Engineer: The target is an AsnC/Lrp transcription regulator ligand-binding domain protein from Candidatus Bathyarchaeota, and the binder is a nanobody.

Target: MVENSIFSEKRQQLIQKVKFCHGNHDGLEKLALLAYVLITVQSGSEREFLKQISKFDEVVEANLVIGENDIVIKIDVKDIAQMDQFLTDKLRVLPDVFLTTTMIITEQIKPKKA

Starting nanobody: DVQLVESGGGLVQPGGSLRLSCAASGRTSNVRLTGWFRQAPGKAREFVVAISRSGSTEDAVSLEGRFTISRDNAKNTVYLQINSLRPEDTAVYYCASALMYYPYYPPTEDDFDYWGQGTLVTVSS

This is the structural model for those sequences.
């Protein structure tokens, strides 16, 4: 019996969102995955690295930042396999990359159009 | 700005196949999603299929996989392959492109920034 339980209802909603976002339904298995990748590079190479990384089709957005990391990118990929391939074969092979941290986006809010 | 020109529409028999083309020109490097919509007479325009810059594809579930999108980056052209055509597929088919891609949401008309003029597909009965 699940009715009237706020906790149980919230859990069911989260499960449905995860299934929708990660494609466990027919037709939904082709939905893209979004991720942020936080990147630390060798000092002095930030702008050249940004230029190189922005050329990849997986990269939606690339920004220099101030903080513990030097660059943050947003990527879209069609599945976990493409994410792995991008990180291994395209990102981490670039010169001067010291550290990457990947955060998979599980929910997206679509902004209103002006 | 991005300009889109569709071609390949025409009259076909039920059960046949047709390939539509969408040639893009202008500032195409900023496009994140290209797709196809269709509008049957007297009906609202509906989403058919789309392809992202990274190669992700999405199609309307009701079309049962009969519609396939592909891309030729060298020609800056996106194709719509329509198989097993039915009379209810008769519509004006529109190519559209979007500068922003929201993969966790179904594509809607409002997501698309640039539109072609459309190409008519007629399936005889």
């Amino acid at each position: 019996m699940v009715e009237n339980s706020i906790f149980s209802e919230k859990r069911q909603q989260l499960i449905q969102k995860v299934k929708f976002c990660h494609g466990n339904h027919d037709g939904l298995e082709k939905l893209a995955l979004l991720a942020y990748v936080l990147i630390t590079v060798q000092s002095g190479s930030e702008r050249e690295f940004l230029k190189q990384i922005s050329k990849f089709d997986e990269v939606v957005e690339a920004n220099l930042v101030i903080g513990e990391n030097d660059i943050v990118i947003k990527i879209d990929v069609k599945d976990i396999a493409q994410m792995d391939q991008f990180l291994t074969d395209k990102l981490r092979v670039l010169p001067d990359v010291f550290l990457t941290t990947t955060m998979i986006i599980t929910e997206q809010i679509k902004p209103k159009k002006a | 700005d991005v300009q889109l020109v569709e071609s390949g529409g025409g009259l076909v028999q039920p059960g046949g196949s047709l390939r539509l083309s969408c040639a893009a020109s202008g500032r195409t490097s900023n496009v994140r999603l290209t797709g196809w919509f269709r509008q049957a007479p007297g009906k609202a325009r509906e989403f058919v299929v789309a392809i992202s810059r990274s190669g992700s594809t999405e199609d309307a579930v009701s079309l049962e996989g009969r519609f396939t999108i592909s891309r030729d980056n060298a020609k800056n052209t996106v194709y719509l392959q329509i198989n097993s055509l039915r009379p209810e597929d008769t519509a004006v088919y529109y190519c559209a492109s979007a500068l922003m891609y929201y993969p966790y949401y179904p594509p809607t008309e409002d997501d698309f920034d640039y539109w072609g003029q459309g190409t008519l597909v007629t399936v005889s009965s």

Where is the site?

Analyst: Numbering each chain sequentially, CDR3 lies along the target's I105 to K113 and beside L34, while CDR1 and CDR2 meet the target near D57, V60 and D76. All structures and rankings here are computed, and none has experimental support.

Engineer: What about R53->D + G55->V + Y105->E?

Analyst: In CDR2, R53 forms a salt bridge with target D57 and G55 grazes K78. In CDR3, Y105 lies against target Q108, I109 and K110, hydrogen-bonding to their backbone. The mutant ranks far worse, with no reliable pose. Charge repulsion at D57 or the lost ring could each be responsible.

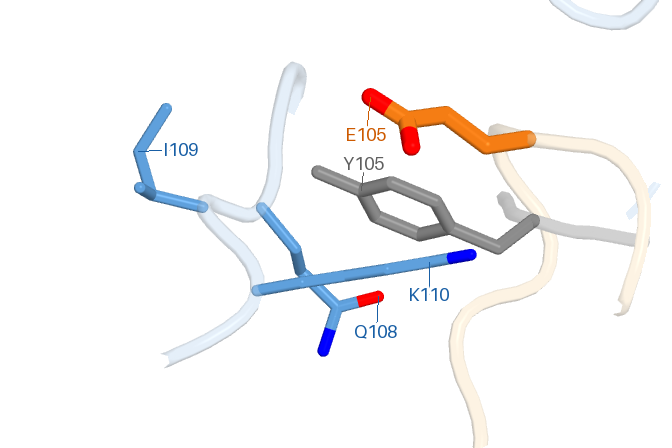
Y105->E beside target Q108, I109 and K110, with the old side chain gray, the new one orange and target residues blue. Throughout, dashed lines are the polar contacts of just the one model drawn; only those that persist from model to model count as bonds in the text.

Engineer: And Y105->G + D110->E?

Analyst: Y105 has those same contacts, and D110's backbone bonds to target K113. Predicted binding is much weaker, and the placement is uncertain. Removing the tyrosine side chain seems more disruptive than lengthening an acid.

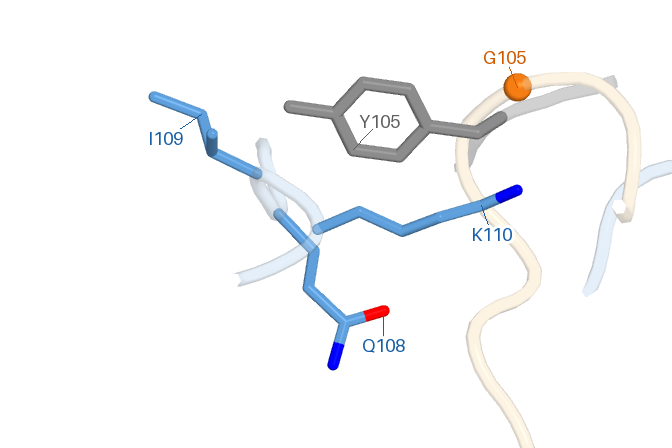
Y105->G with target Q108, I109 and K110.

Engineer: How does R32->K + Y105->R fare?

Analyst: Besides changing that tyrosine, it replaces CDR1's R32, which touches target V60 and bonds to its backbone. It ranks far worse and has no dependable pose. Every mutant lacking Y105 fares this way, suggesting the ring matters, though none changes it alone.

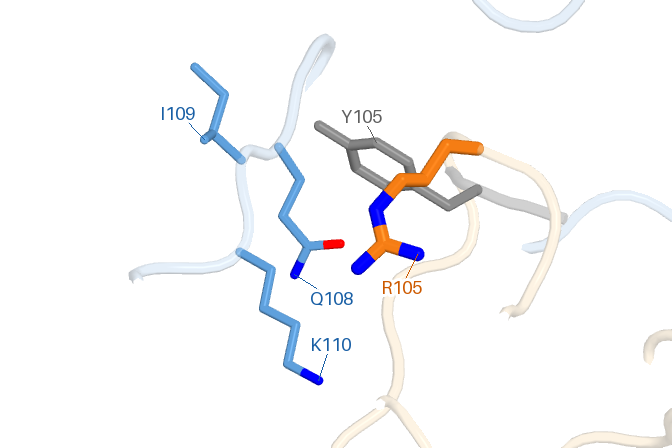
Y105->R with target Q108, I109 and K110.

Engineer: What happens with Y102->S + F112->Y?

Analyst: In CDR3, Y102 rests against target Q108, K110 and P111, while F112 only brushes K113. The ranking falls sharply, with no clear binding position. Serine probably cannot cover the surface that tyrosine does, but the substitutions aren't separated.

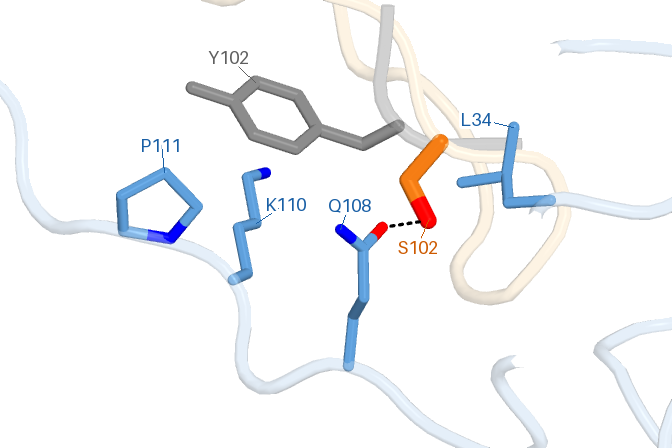
Y102->S with target L34, Q108, K110 and P111.

Engineer: And S54->G + E58->I, in CDR2?

Analyst: S54 contacts target E58 and hydrogen-bonds to D76; the binder's own E58 skims target L31. This mutant ranks better and replaces the start as the working design. G54's backbone bonds to target Q82, I58 nestles against L28 and K30, and binder S52 and S56 take over bonding to D76. Glycine may let the loop resettle, while isoleucine suits the leucine and the lysine's hydrocarbon stem.

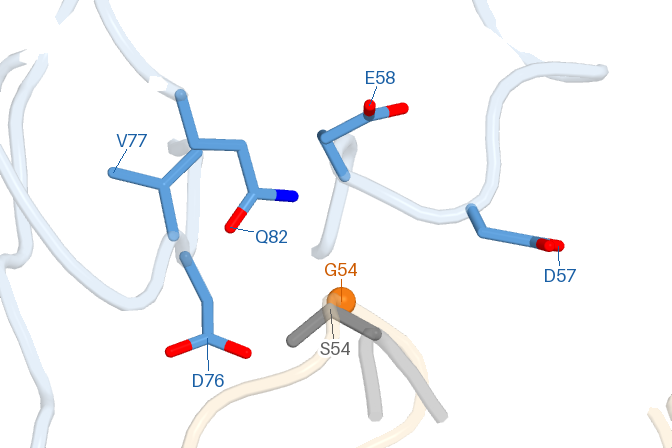
S54->G with target D57, E58, D76, V77 and Q82.

Engineer: What does D110->E do alone?

Analyst: In the working design, D110 only grazes target K113. The mutant is predicted to bind more tightly and is kept. E110's backbone bonds to K113, so the longer side chain may help indirectly. That points to Y105->G as the problem in the earlier pair.

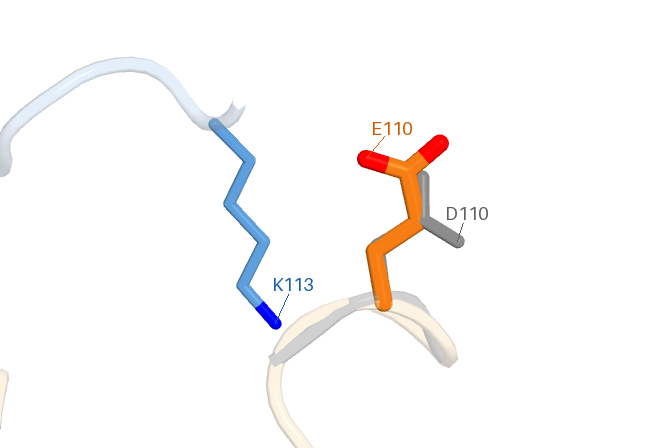
D110->E with target K113.

Engineer: How about V31->I + G55->F + T108->D?

Analyst: CDR1's V31 has no lasting target contact, G55 brushes target K78, and CDR3's T108 brushes K110. The mutant ranks better, and all three carry forward. The new side chains still make little or no contact, so they don't explain the gain directly. Elsewhere, binder R32 gains a bond to target V59's backbone, and P103's backbone gains one to K30.

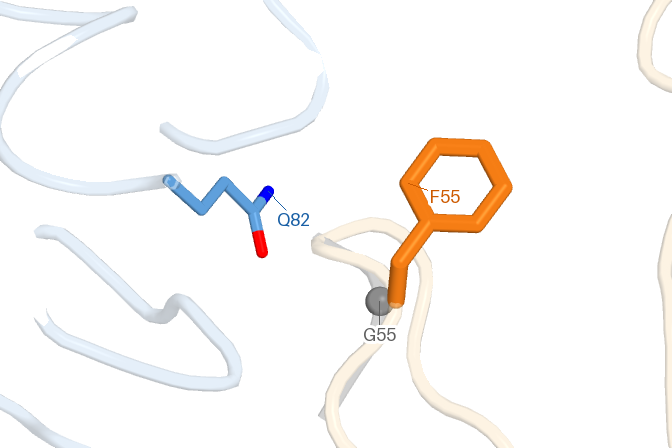
G55->F with target Q82.

Engineer: What about P103->D?

Analyst: This CDR3 proline has that bond to target K30 and sits against L34. Aspartate ranks far worse, leaving no trustworthy pose. It likely loosens the loop and puts charge against a nonpolar surface.

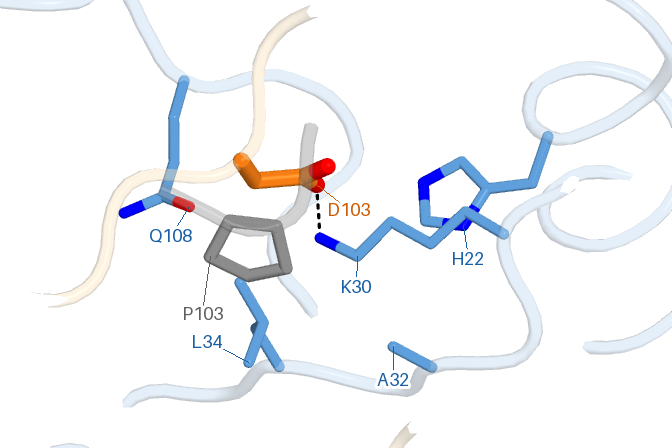
P103->D with target H22, K30, A32, L34 and Q108.

Engineer: And the opposite charge, P103->R?

Analyst: With the same K30 and L34 contacts at stake, the mutant is predicted to bind far more weakly, again without a settled pose. Since both charges fare badly, proline's compact, rigid shape is probably what counts.

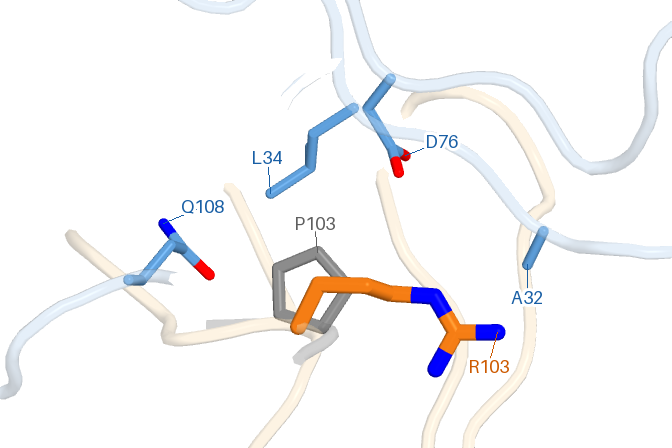
P103->R with target A32, L34, D76 and Q108.

Engineer: What does Y101->K + Y102->K give?

Analyst: CDR3's Y101 leans on target D76, and Y102 on Q108, K110 and P111. It ranks much worse, and its pose is unreliable. Lysines lack the flat ring surfaces, and one might be repelled by target K110.

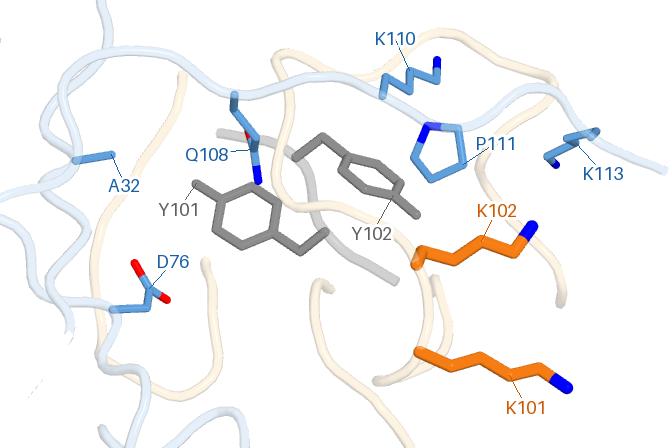
Y101->K + Y102->K laid onto the earlier design's pose, with target A32, D76, Q108, K110, P111 and K113.

Engineer: And F55->W?

Analyst: F55 lightly touches target K78 and Q82. Tryptophan ranks worse. It hydrogen-bonds to target D57, and binder R71 gains a salt bridge there, but R32 loses its bond to D57's backbone and its salt bridge with D76. The larger ring may shift the interface at R32's expense.

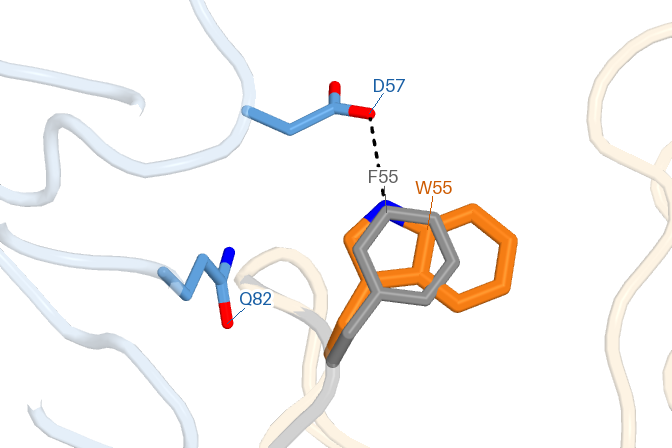
F55->W with target D57 and Q82.

Engineer: How does S52->T + P106->K compare?

Analyst: CDR2's S52 hydrogen-bonds to target D76, and CDR3's P106 skims D26, L28 and K30. Predicted binding weakens greatly. T52 keeps the bond and K106 settles against D26 and L28, yet binder R32 loses its links to D57, V59 and D76. Either added bulk or lost rigidity could be displacing it.

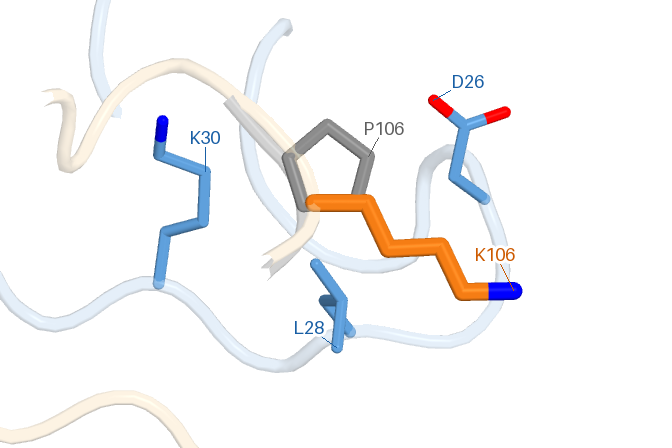
P106->K with target D26, L28 and K30.

Engineer: What about F55->I + Y104->F?

Analyst: F55 is peripheral, while CDR3's Y104 lies among target H22, L34 and I105 through Q108, bonding to the backbone of L34 and I105. The mutant ranks far worse. F104 keeps much of the packing but none of the hydrogen bonds. I55 contacts target D76 and V77, and binder R32 trades its hold on D57, V59 and V60 for E61. The missing hydroxyl is a plausible cause, though not an isolated one.

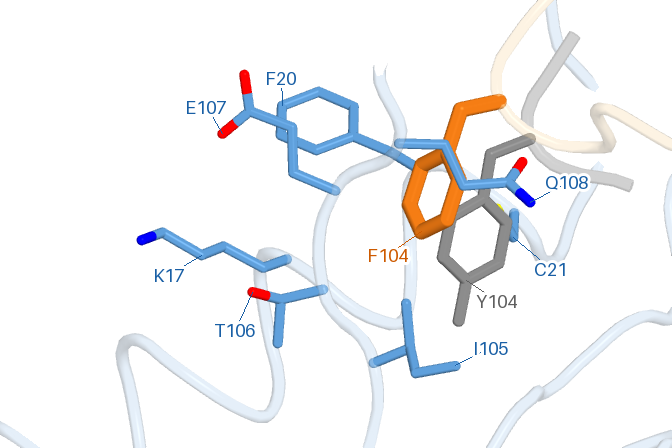
Y104->F with target K17, F20, C21 and I105 through Q108.

Engineer: And S52->V?

Analyst: That replaces the serine bonded to target D76. It ranks far worse, with no credible pose. Valine cannot supply that bond, and its branching, shared with threonine, may crowd the spot.

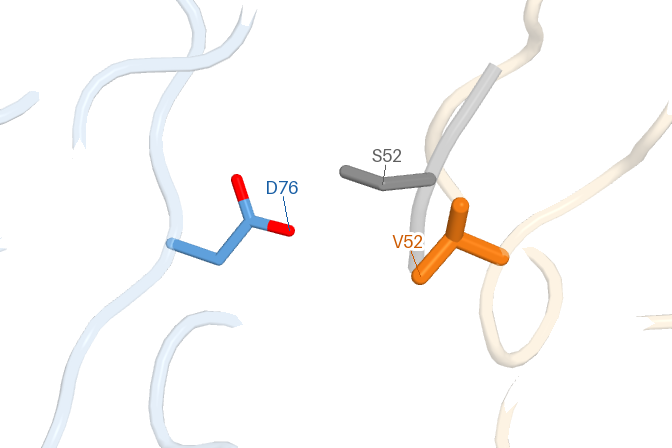
S52->V with target D76.

Engineer: What happens with D59->S + Y101->F?

Analyst: CDR2's D59 pairs backbone to backbone with target E29, and Y101 leans on D76. Tighter binding is predicted, so this becomes the working design. Both contacts persist, while binder G54 gains a backbone bond to target D76 and framework V61 meets N24. Serine may relieve repulsion from E29, and position 101 seems to manage without a hydroxyl.

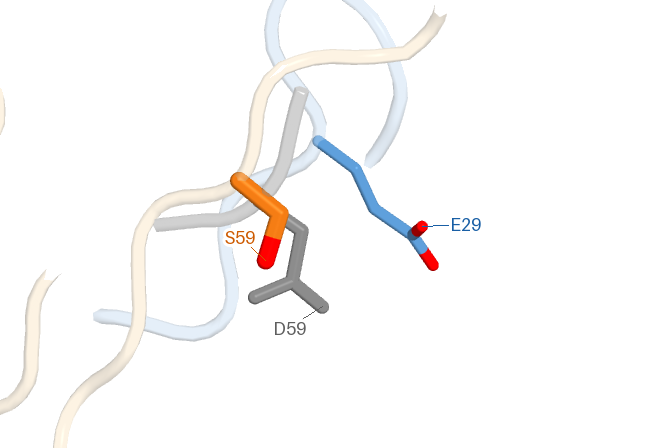
D59->S with target E29.

Engineer: And P103->Q?

Analyst: The proline now touches target A32 and L34 and still bonds to K30. Glutamine ranks worse. It keeps that packing, reaches D76 and bonds to Q108, but the K30 bond goes, and binder P106 replaces P107 against target L28. Extra contacts apparently don't make up for proline's control of the loop.

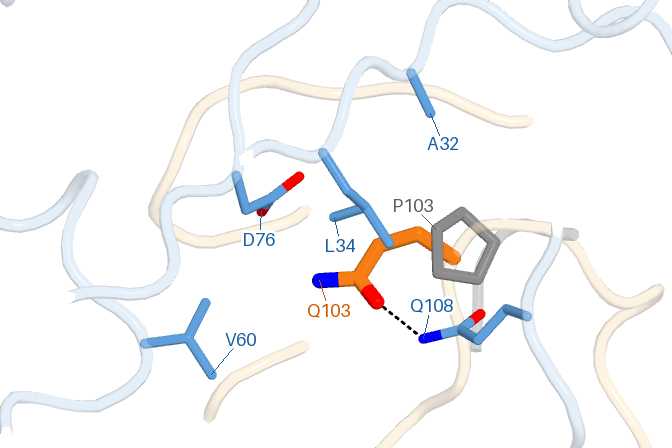
P103->Q with target A32, L34, V60, D76 and Q108.

Engineer: Which design is best overall?

Analyst: The one carrying V31->I + S54->G + G55->F + E58->I + D59->S + Y101->F + T108->D + D110->E. It ranks far better than the start, with a confidently predicted interface.

Final nanobody: DVQLVESGGGLVQPGGSLRLSCAASGRTSNIRLTGWFRQAPGKAREFVVAISRGFSTISAVSLEGRFTISRDNAKNTVYLQINSLRPEDTAVYYCASALMFYPYYPPDEEDFDYWGQGTLVTVSS

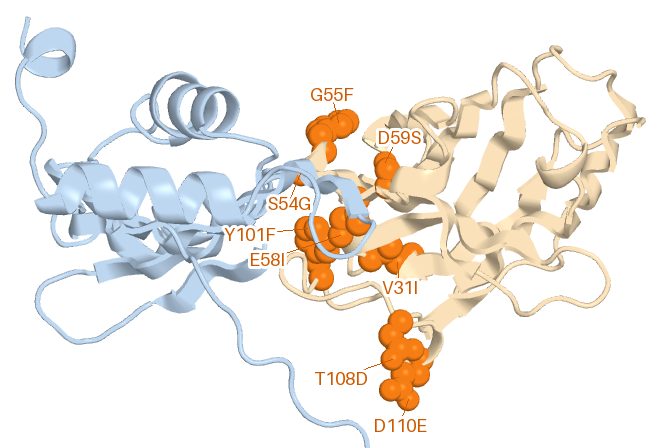
The final complex, with the target pale blue, the binder pale orange and side chains that differ from the start as orange spheres.

Engineer: So what does this target want from a binder?

Analyst: The predictions favor an aromatic CDR3, with Y102, Y104 and Y105 along the target's I105 to P111, the latter two bonding to its backbone, and proline at 103 against L34. They also favor a ring at binder 101, glutamate at 110, and R32 reaching target D57, V59 and D76. In CDR2, they favor serine at 52 for target D76, flexible G54, nonpolar I58 against L28 and neutral S59 beside E29.

They disfavor replacing P103, putting valine at 52 or enlarging F55 to tryptophan. Swapping the CDR3 rings for small or charged residues also fares badly, though that evidence comes only from combined substitutions.